User: How can an antibody grip a surface where lysines and acidic side chains surround a few hydrophobic ones? The target is a bacterial protein adenylyltransferase, possibly just one domain, and the binder is an Fv.

Target sequence: MRYIDQLIADFKKILKDNKKILAEKLAEILDNVNYLHPFREGNGRTQREFLRLLALEKGLTLNLNPPDNESVYERYMKGTIESDVKTLTELIFELINRNEK

Starting Fv: VH: EVQLVESGGGLVQPGGSLRLSCATSGFTFSEYSMSWVRQPPGKALEWLGFIYNKKDGDTTEYSASVKGRFSISRDNSQSILYLQMNTLRAEDSATYYCARYDSDLHPFDYWGQGTSVTVSS VL: DIVMTQSPSSLAVSAGEKVTMSCKSSQSLYAYLSKENLLAWYQQKPGQSPKLLIYWASTRDSGVPDRFTGSGSGTDFTLTINGVQAEDLAVYYCKQDYLPFTFGGGTKLELK

Predicted complex (target, then binder):
């Protein structure tokens, strides 16, 4: 878990308005958390809540399972299962850049 | 056309307080995060603190060296940045600069000419 | 805090010579998905305020002459001046762009 702790520490160093860099770090954190506690073991809700709270520290709203857009959840699931950090970054950036709540 | 002009520097006794101003023009002030940086005579630049733009709530970040003693605020309607300095010490003697932060490129892209603060008995 | 170490602290060269100076960070400044190094160089001429010279480690700010070149990535960065001119007499600072912002100690350029 020390690598994850460093990723979280690095996230805290990113300015709130650097949304591209924030999305990149959030995706990296999500991918590493899922590697340690794979999504298929029922950890998805806890992982999403953890990411939501990190984003909130930077004033960002991040919902990876919005009830009105199932394609968001499907992209999140696919990116997580495939360890596709680039796709996760693009998704997270779209969500936080739109100021979704 | 971007201009930053610091004022309010001077001589102050240890333990005293001083408020610096940075008057800005040539850009939409409320859209930019701003910073204070100081430079003691003959020494390197030292970052002091940062205030986010209006969209990010005008919230602040401080270096450990001044946290709790210095306070950054802004008046978006008058386009003025402030630095309130309390409990001043001799080591706070420096030239104080305001700087504009470019959130897309990440550097401090414009700097004022500075105002001098001397803390001495 | 990310520590920025500049070397040398000063150097003297003749006009027209090539100058290199070093800036090293205690941790990587590279954002690999964005492909950006959060590193800037500033020039401070005697009696003047700092002026932005280079951002993203290697991109010159508008109006900066071609003789200034920034290079490096990760933790090791270099500012090069190809054909130093009298007006380049200054102290050069690097700064990393994460919180808390930190500057290097500066490299003072003197002309013989």
């Amino acid at each position: 878990m020390r690598y994850i702790d460093q990723l979280i520490a690095d996230f805290k160093k990113i300015l709130k308005d650097n949304k591209k860099i924030l999305a990149e770090k959030l995706a990296e954190i999500l991918d590493n958390v899922n590697y340690l506690h794979p999504f298929r073991e029922g950890n998805g809700r806890t992982q999403r809540e953890f990411l939501r709270l990190l984003a909130l520290e930077k004033g960002l709203t991040l919902n990876l399972n919005p009830p009105d857009n199932e394609s968001v959840y499907e992209r999140y699931m696919k990116g997580t299962i495939e360890s596709d950090v680039k796709t996760l970054t693009e998704l997270i950036f779209e969500l936080i850049n739109r100021n979704e709540k | 056309e971007v201009q930053l002009v610091e004022s309010g520097g001077g001589l102050v006794q240890p333990g005293g307080s001083l408020r610096l101003s940075c008057a800005t023009s040539g850009f939409t002030f409320s859209e930019y995060s701003m910073s204070w940086v100081r430079q003691p005579p003959g020494k390197a630049l030292e970052w002091l603190g940062f205030i986010y733009n209006k969209k990010d709530g005008d919230t602040t970040e401080y270096s450990a060296s001044v946290k709790g003693r210095f306070s950054i605020s802004r008046d978006n309607s008058q386009s003025i940045l402030y630095l309130q300095m309390n409990t001043l010490r001799a080591e706070d003697s420096a030239t104080y600069y305001c700087a504009r932060y470019d959130s897309d490129l990440h550097p401090f892209d414009y700097w004022g000419q500075g105002t001098s603060v001397t803390v001495s008995s | 805090d990310i520590v920025m170490t500049q070397s040398p602290s000063s150097l003297a060269v003749s006009a027209g010579e090539k100058v290199t100076m070093s800036c090293k960070s205690s941790q990587s400044l590279y954002a690999y998905l964005s492909k950006e190094n959060l590193l800037a160089w500033y020039q401070q001429k005697p009696g003047q305020s700092p002026k932005l010279l280079i951002y993203w480690a290697s991109t010159r700010d508008s109006g900066v002459p071609d003789r200034f070149t920034g290079s490096g990535s990760g933790t090791d960065f270099t500012l090069t001046i190809n054909g130093v001119q009298a007006e380049d007499l200054a102290v050069y600072y690097c700064k990393q762009d994460y919180l808390p912002f930190t500057f290097g100690g500066g490299t003072k350029l003197e002309l013989k």

Advisor: Burying hydrophobic groups can drive binding, but nearby charges need water or a polar partner. The site spans helices and a loop running from target Ile14 to Asn18. Every structure and binding change here is computed from modelled interfaces, not measured. Numbering is sequential along each chain. Binder residues carry VH or VL, and all others belong to the target.

User: With the starting Fv as the working design, what happens on changing VH Ser33 to Arg? This CDR-H1 serine only grazes Asp17.

Advisor: Predicted binding is reduced, and no reliable pose emerges. Arginine could in principle pair with the aspartate, but its long side chain may not fit here.

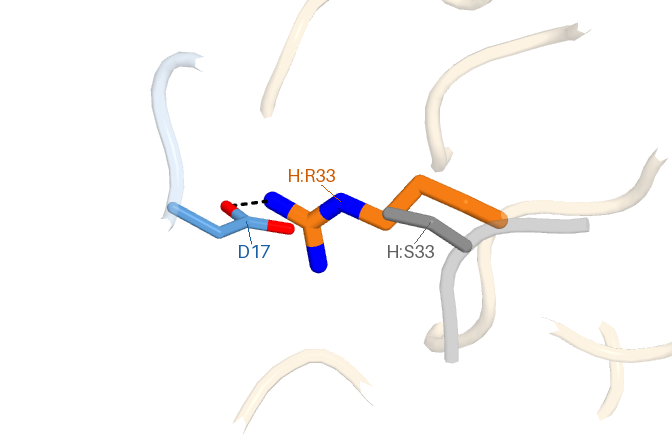
VH Ser33 to Arg beside Asp17, with the old side chain gray, the new one orange and target residues blue. Each close-up shows one of several predicted models, with close polar atoms joined by dashes; a bond that most other predictions lack is treated as absent in the text.

User: VL Leu99, in CDR-L3, rests against Lys13 and Leu15 and shares a backbone hydrogen bond with Lys13. What about VL Leu99 to Tyr?

Advisor: That is predicted to be very harmful. The complex is too uncertain to read contacts from, though a rigid aromatic ring might crowd the close backbone approach.

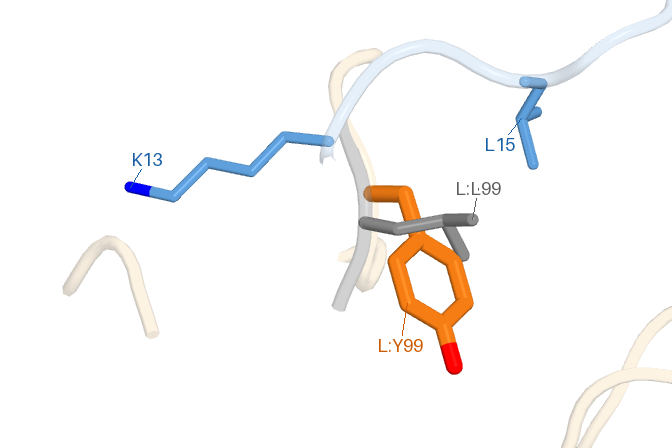
VL Leu99 to Tyr with Lys13 and Leu15.

User: VH Phe50, in CDR-H2, also lies against Leu15. How does VH Phe50 to Thr fare?

Advisor: The modelled interaction gets much weaker, with no dependable pose. Threonine is probably too short and polar to cover the target's leucine.

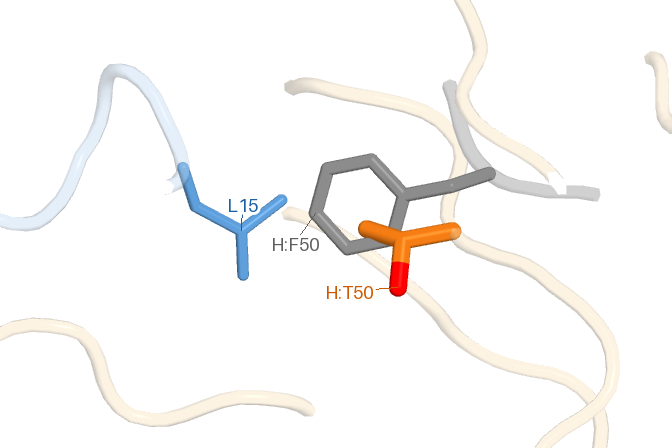
VH Phe50 to Thr near Leu15.

User: VH Asp56, in CDR-H2, leans on Lys16 and makes a backbone hydrogen bond to it, while sitting near the like charge of Asp17. What about VH Asp56 to Lys?

Advisor: This candidate is predicted to bind far more weakly, and its placement is unresolved. Reversing the charge might relieve repulsion from Asp17 only to create it with Lys16.

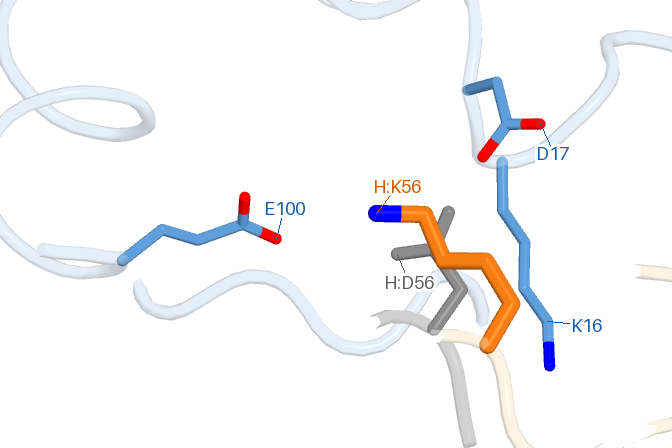
VH Asp56 to Lys with target Lys16, Asp17 and Glu100.

User: Suppose we change that same VH Asp56 to His, together with VL Ala31 to Ser. The alanine, in CDR-L1, just brushes Glu24.

Advisor: Predicted binding is reduced. There is no trustworthy pose to explain why, and either replacement, or their combination, could be responsible.

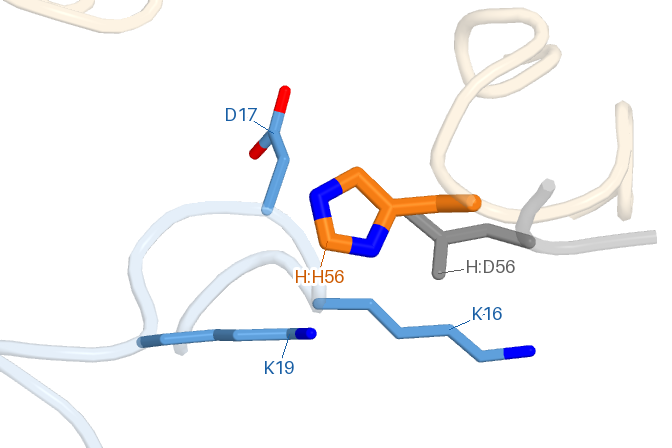
VH Asp56 to His with Lys16, Asp17 and Lys19.

User: VL Tyr98, in CDR-L3, sits against Ile14. What does VL Tyr98 to Arg do?

Advisor: It is predicted to be severely damaging, leaving the binding geometry uncertain. A flexible, charged side chain is presumably a poor substitute for a ring beside isoleucine, especially with Lys13 nearby.

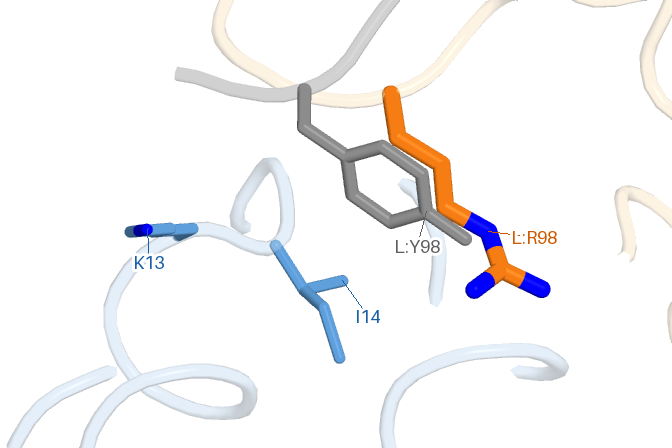
VL Tyr98 to Arg with Lys13 and Ile14.

User: Consider VH His106 to Tyr with VL Leu33 to Lys. The CDR-H3 histidine lightly touches Asn18 and Ile21. The CDR-L1 leucine contacts Glu24 and Thr89, with a backbone hydrogen bond to Glu24.

Advisor: The modelled interaction gets weaker, and no convincing pose is found. The lysine may sacrifice hydrophobic packing, or the tyrosine may be too large; this pair cannot separate the two.

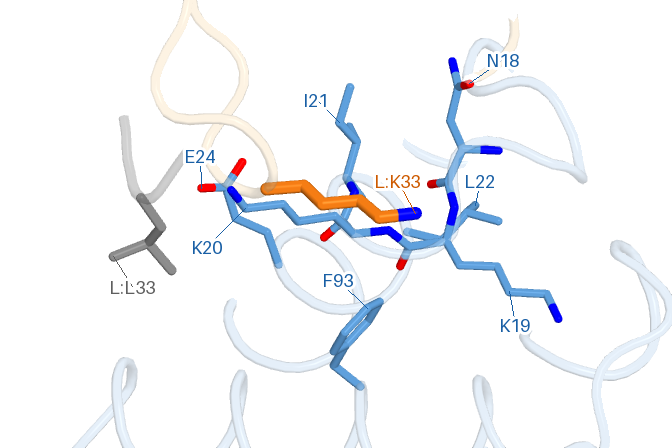
VL Leu33 to Lys, laid onto the earlier design's pose, with nearby residues including Lys20, Ile21, Glu24 and Phe93.

User: What about VH Thr59 to Glu plus VL Leu99 to Met? The CDR-H2 threonine hydrogen-bonds to Lys16, and the leucine is the one against Lys13 and Leu15.

Advisor: Predicted binding is sharply reduced. A salt bridge from glutamate to Lys16 is plausible on paper, but no credible pose supports it. Losing the threonine's hydrogen bond or the leucine's branched shape could each contribute.

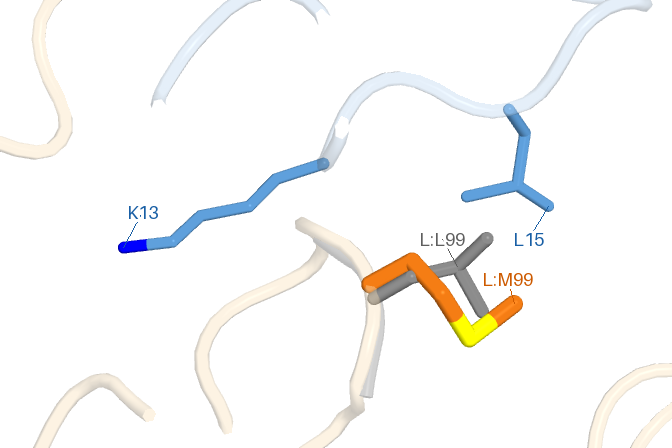
VL Leu99 to Met with Lys13 and Leu15.

User: And VH Ser33 to Tyr with VL Leu33 to Glu? The serine is at the edge of Asp17, and the leucine lies on Glu24 and Thr89.

Advisor: Together they are predicted to be very harmful, and the Fv has no well-defined position. Tyrosine may crowd the serine's space, while glutamate could be repelled by Glu24. Neither explanation is tested alone.

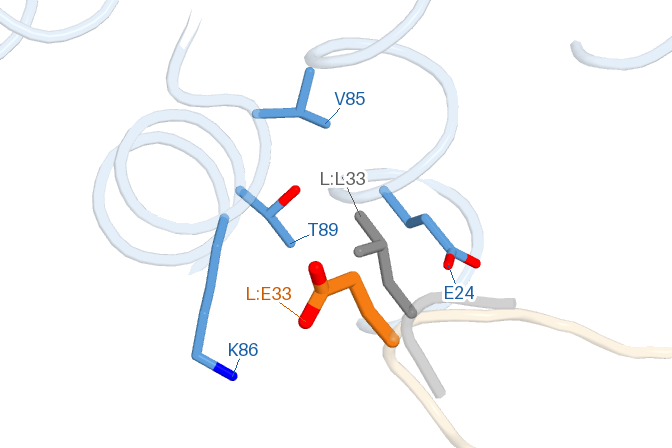
VL Leu33 to Glu with Glu24, Val85, Lys86 and Thr89.

User: Back at the tyrosine touching Ile14, how does VL Tyr98 to His compare with the working design?

Advisor: It is predicted to bind much more weakly, again without a reliable pose. Histidine keeps a ring, but a smaller, more polar one, which suggests that tyrosine's broad nonpolar face matters.

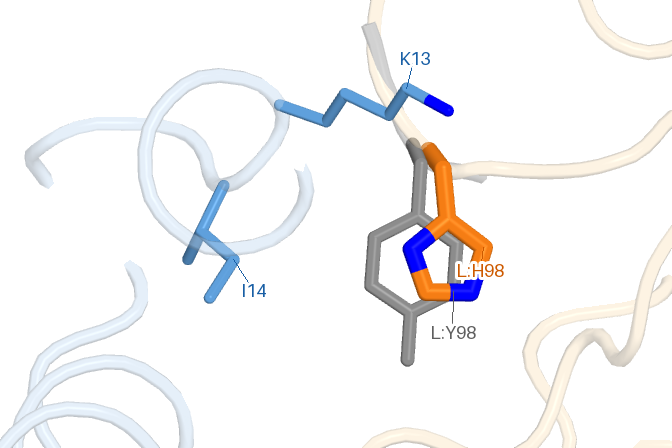
VL Tyr98 to His, laid onto the earlier design's pose, with Lys13 and Ile14.

User: VH Tyr52, in CDR-H2, spans Leu15, Lys16 and Asp17 and hydrogen-bonds to the Lys16 backbone. VL Leu38, in CDR-L1, touches Ile21. What about VH Tyr52 to Glu with VL Leu38 to Asp?

Advisor: The modelled interaction gets far weaker, and the arrangement cannot be trusted. Both replacements put acids where hydrophobic surfaces meet, probably a costly exchange, though their shares are unknown.

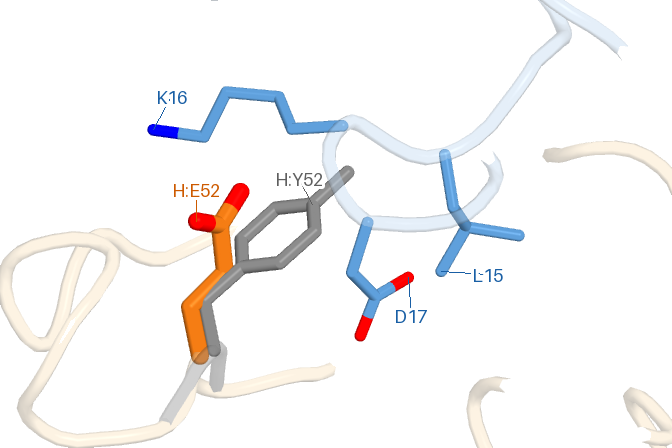
VH Tyr52 to Glu, laid onto the earlier design's pose, with Leu15, Lys16 and Asp17.

User: Returning to the phenylalanine against Leu15, what does VH Phe50 to Leu do?

Advisor: Predicted binding is improved, and this becomes the working design. The new leucine only skims Leu15. Elsewhere, VH Tyr101 gains packing on Asp17, while VH Asp56 loses its backbone hydrogen bond to Lys16. These contacts do not clearly explain the gain. Leucine may let the loop settle differently while keeping hydrophobic bulk that threonine lacks.

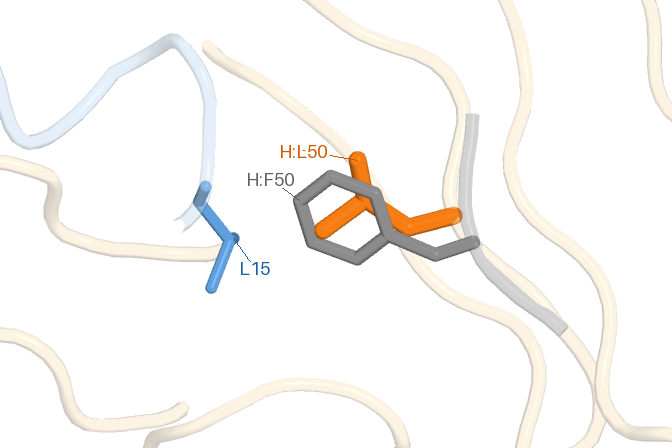
VH Phe50 to Leu near Leu15.

User: On that design, what about VL Ala31 to Ile? The alanine has only its glancing contact with Glu24.

Advisor: It is predicted to be highly advantageous and joins the working design. The isoleucine packs against Ile21, and further contacts appear: VH His106 with Ile21, VL Leu33 with Val85, and VL Tyr98 with Lys13. The larger nonpolar side chain probably reaches a hydrophobic patch that alanine leaves uncovered.

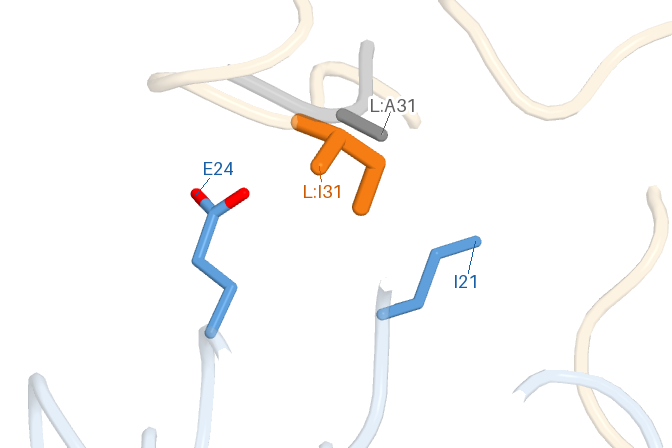
VL Ala31 to Ile with Ile21 and Glu24.

User: Now take VH Asp56 to His with VL Pro100 to Leu. In the current model, the aspartate again has its backbone hydrogen bond to Lys16, forms a salt bridge with Lys19 and remains near Asp17. The CDR-L3 proline has no consistent target contact.

Advisor: This candidate is predicted to bind more tightly, so both replacements are carried forward. The pose shifts. VH His56 packs on Lys16 and hydrogen-bonds to Asp17, while VL Leu100 lies against Lys13 and forms a backbone-to-backbone hydrogen bond with it. VL Asp1, in the framework, gains a salt bridge to Lys13, and VL Tyr32 contacts Lys86 and hydrogen-bonds to Glu90. Meanwhile, Asp17 loses a hydrogen bond from VH Ser33 and packing from VH Tyr52 and VH Tyr101.

Histidine removes a like-charge pairing, and leucine supplies the backbone NH that proline lacks. Either could help, but neither is isolated, and the same histidine appears in an earlier pair with reduced predicted binding.

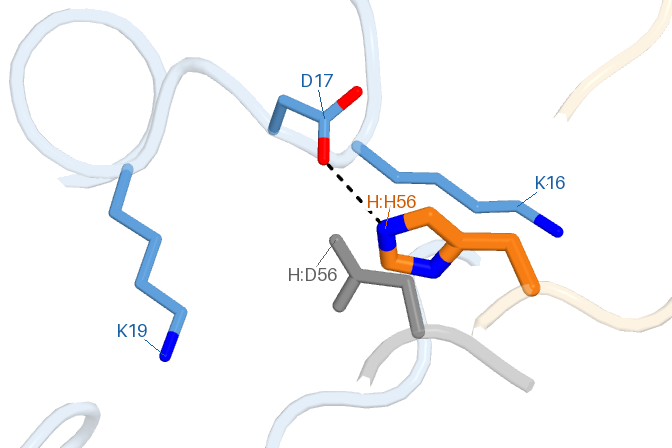
VH Asp56 to His with Lys16, Asp17 and Lys19.

User: What about VH Leu105 to Lys with VL Tyr32 to Phe? The CDR-H3 leucine makes no steady contact. The CDR-L1 tyrosine lies against Lys86 and Glu90 and hydrogen-bonds to the latter.

Advisor: Predicted binding is essentially unchanged, so the working design stays. The lysine finds no steady partner either. Phenylalanine keeps the packing without the hydrogen bond, and VH Tyr101 gains a hydrogen bond to Asn18. The tyrosine's hydroxyl seems dispensable, although opposing effects could cancel.

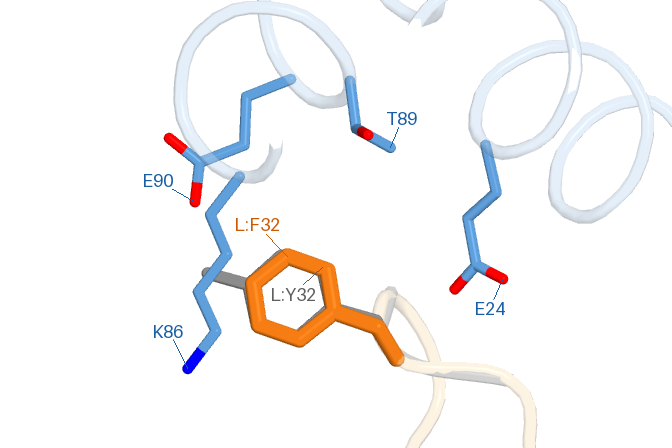
VL Tyr32 to Phe with Glu24, Lys86, Thr89 and Glu90.

User: And VL Ser34 to Asn with VL Tyr98 to Trp? In the present pose, the CDR-L1 serine touches Lys20 and the tyrosine rests on Ile21.

Advisor: The pair is predicted to be harmful and is not kept. Asparagine hydrogen-bonds to Lys20, and tryptophan reaches both Ile21 and Lys25. VL Tyr32 adds a backbone hydrogen bond to Glu24, and VL Leu38 packs on Ile21. The added contacts do not explain the decline, which cannot be assigned to either replacement.

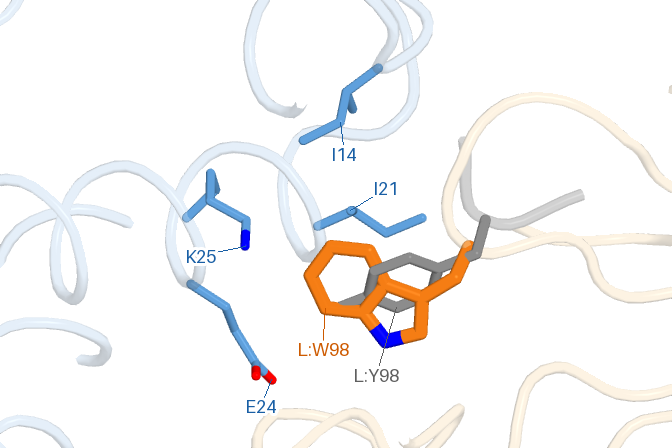
VL Tyr98 to Trp with Ile14, Ile21, Glu24 and Lys25.

User: Which design is best overall?

Advisor: The one combining VH Phe50 to Leu, VH Asp56 to His, VL Ala31 to Ile and VL Pro100 to Leu. It is predicted to bind far more tightly than the start, with a confidently modelled interface.

Final Fv: VH: EVQLVESGGGLVQPGGSLRLSCATSGFTFSEYSMSWVRQPPGKALEWLGLIYNKKHGDTTEYSASVKGRFSISRDNSQSILYLQMNTLRAEDSATYYCARYDSDLHPFDYWGQGTSVTVSS VL: DIVMTQSPSSLAVSAGEKVTMSCKSSQSLYIYLSKENLLAWYQQKPGQSPKLLIYWASTRDSGVPDRFTGSGSGTDFTLTINGVQAEDLAVYYCKQDYLLFTFGGGTKLELK

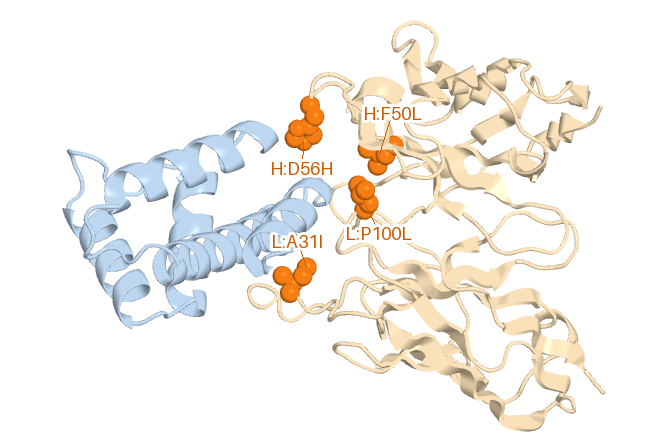
The whole final complex, with the target pale blue, the binder pale orange and side chains that differ from the start as orange spheres.

User: So what does this target want from a binder?

Advisor: The predictions favor well-fitted nonpolar cover for its hydrophobic residues. Leu15 is met by VH Leu50, VH Tyr52, VH Tyr101 and VL Phe101, and Ile21 by VL Ile31 and VL Tyr98. VL Leu99 reaches Ile14, and VL Leu33 reaches Thr89 and Phe93. The clearest single gains come from isoleucine at VL 31 and leucine at VH 50.

Around that core, the favored design uses mostly uncharged hydrogen-bonding groups: VH Tyr52 and VH Thr59 for Lys16, VH His56 for Asp17, VH His106 for Asn18, and the VL Leu100 backbone for Lys13, which also pairs with VL Asp1. At VL 32, either tyrosine or phenylalanine appears tolerated.

The predictions argue against bulky residues at VH 33, threonine at VH 50, lysine at VH 56, and giving up VL Tyr98 or VL Leu99, though some of that evidence comes from paired replacements. Above all, they discourage trading a packed hydrophobic side chain for a charge, even when an opposite charge lies nearby.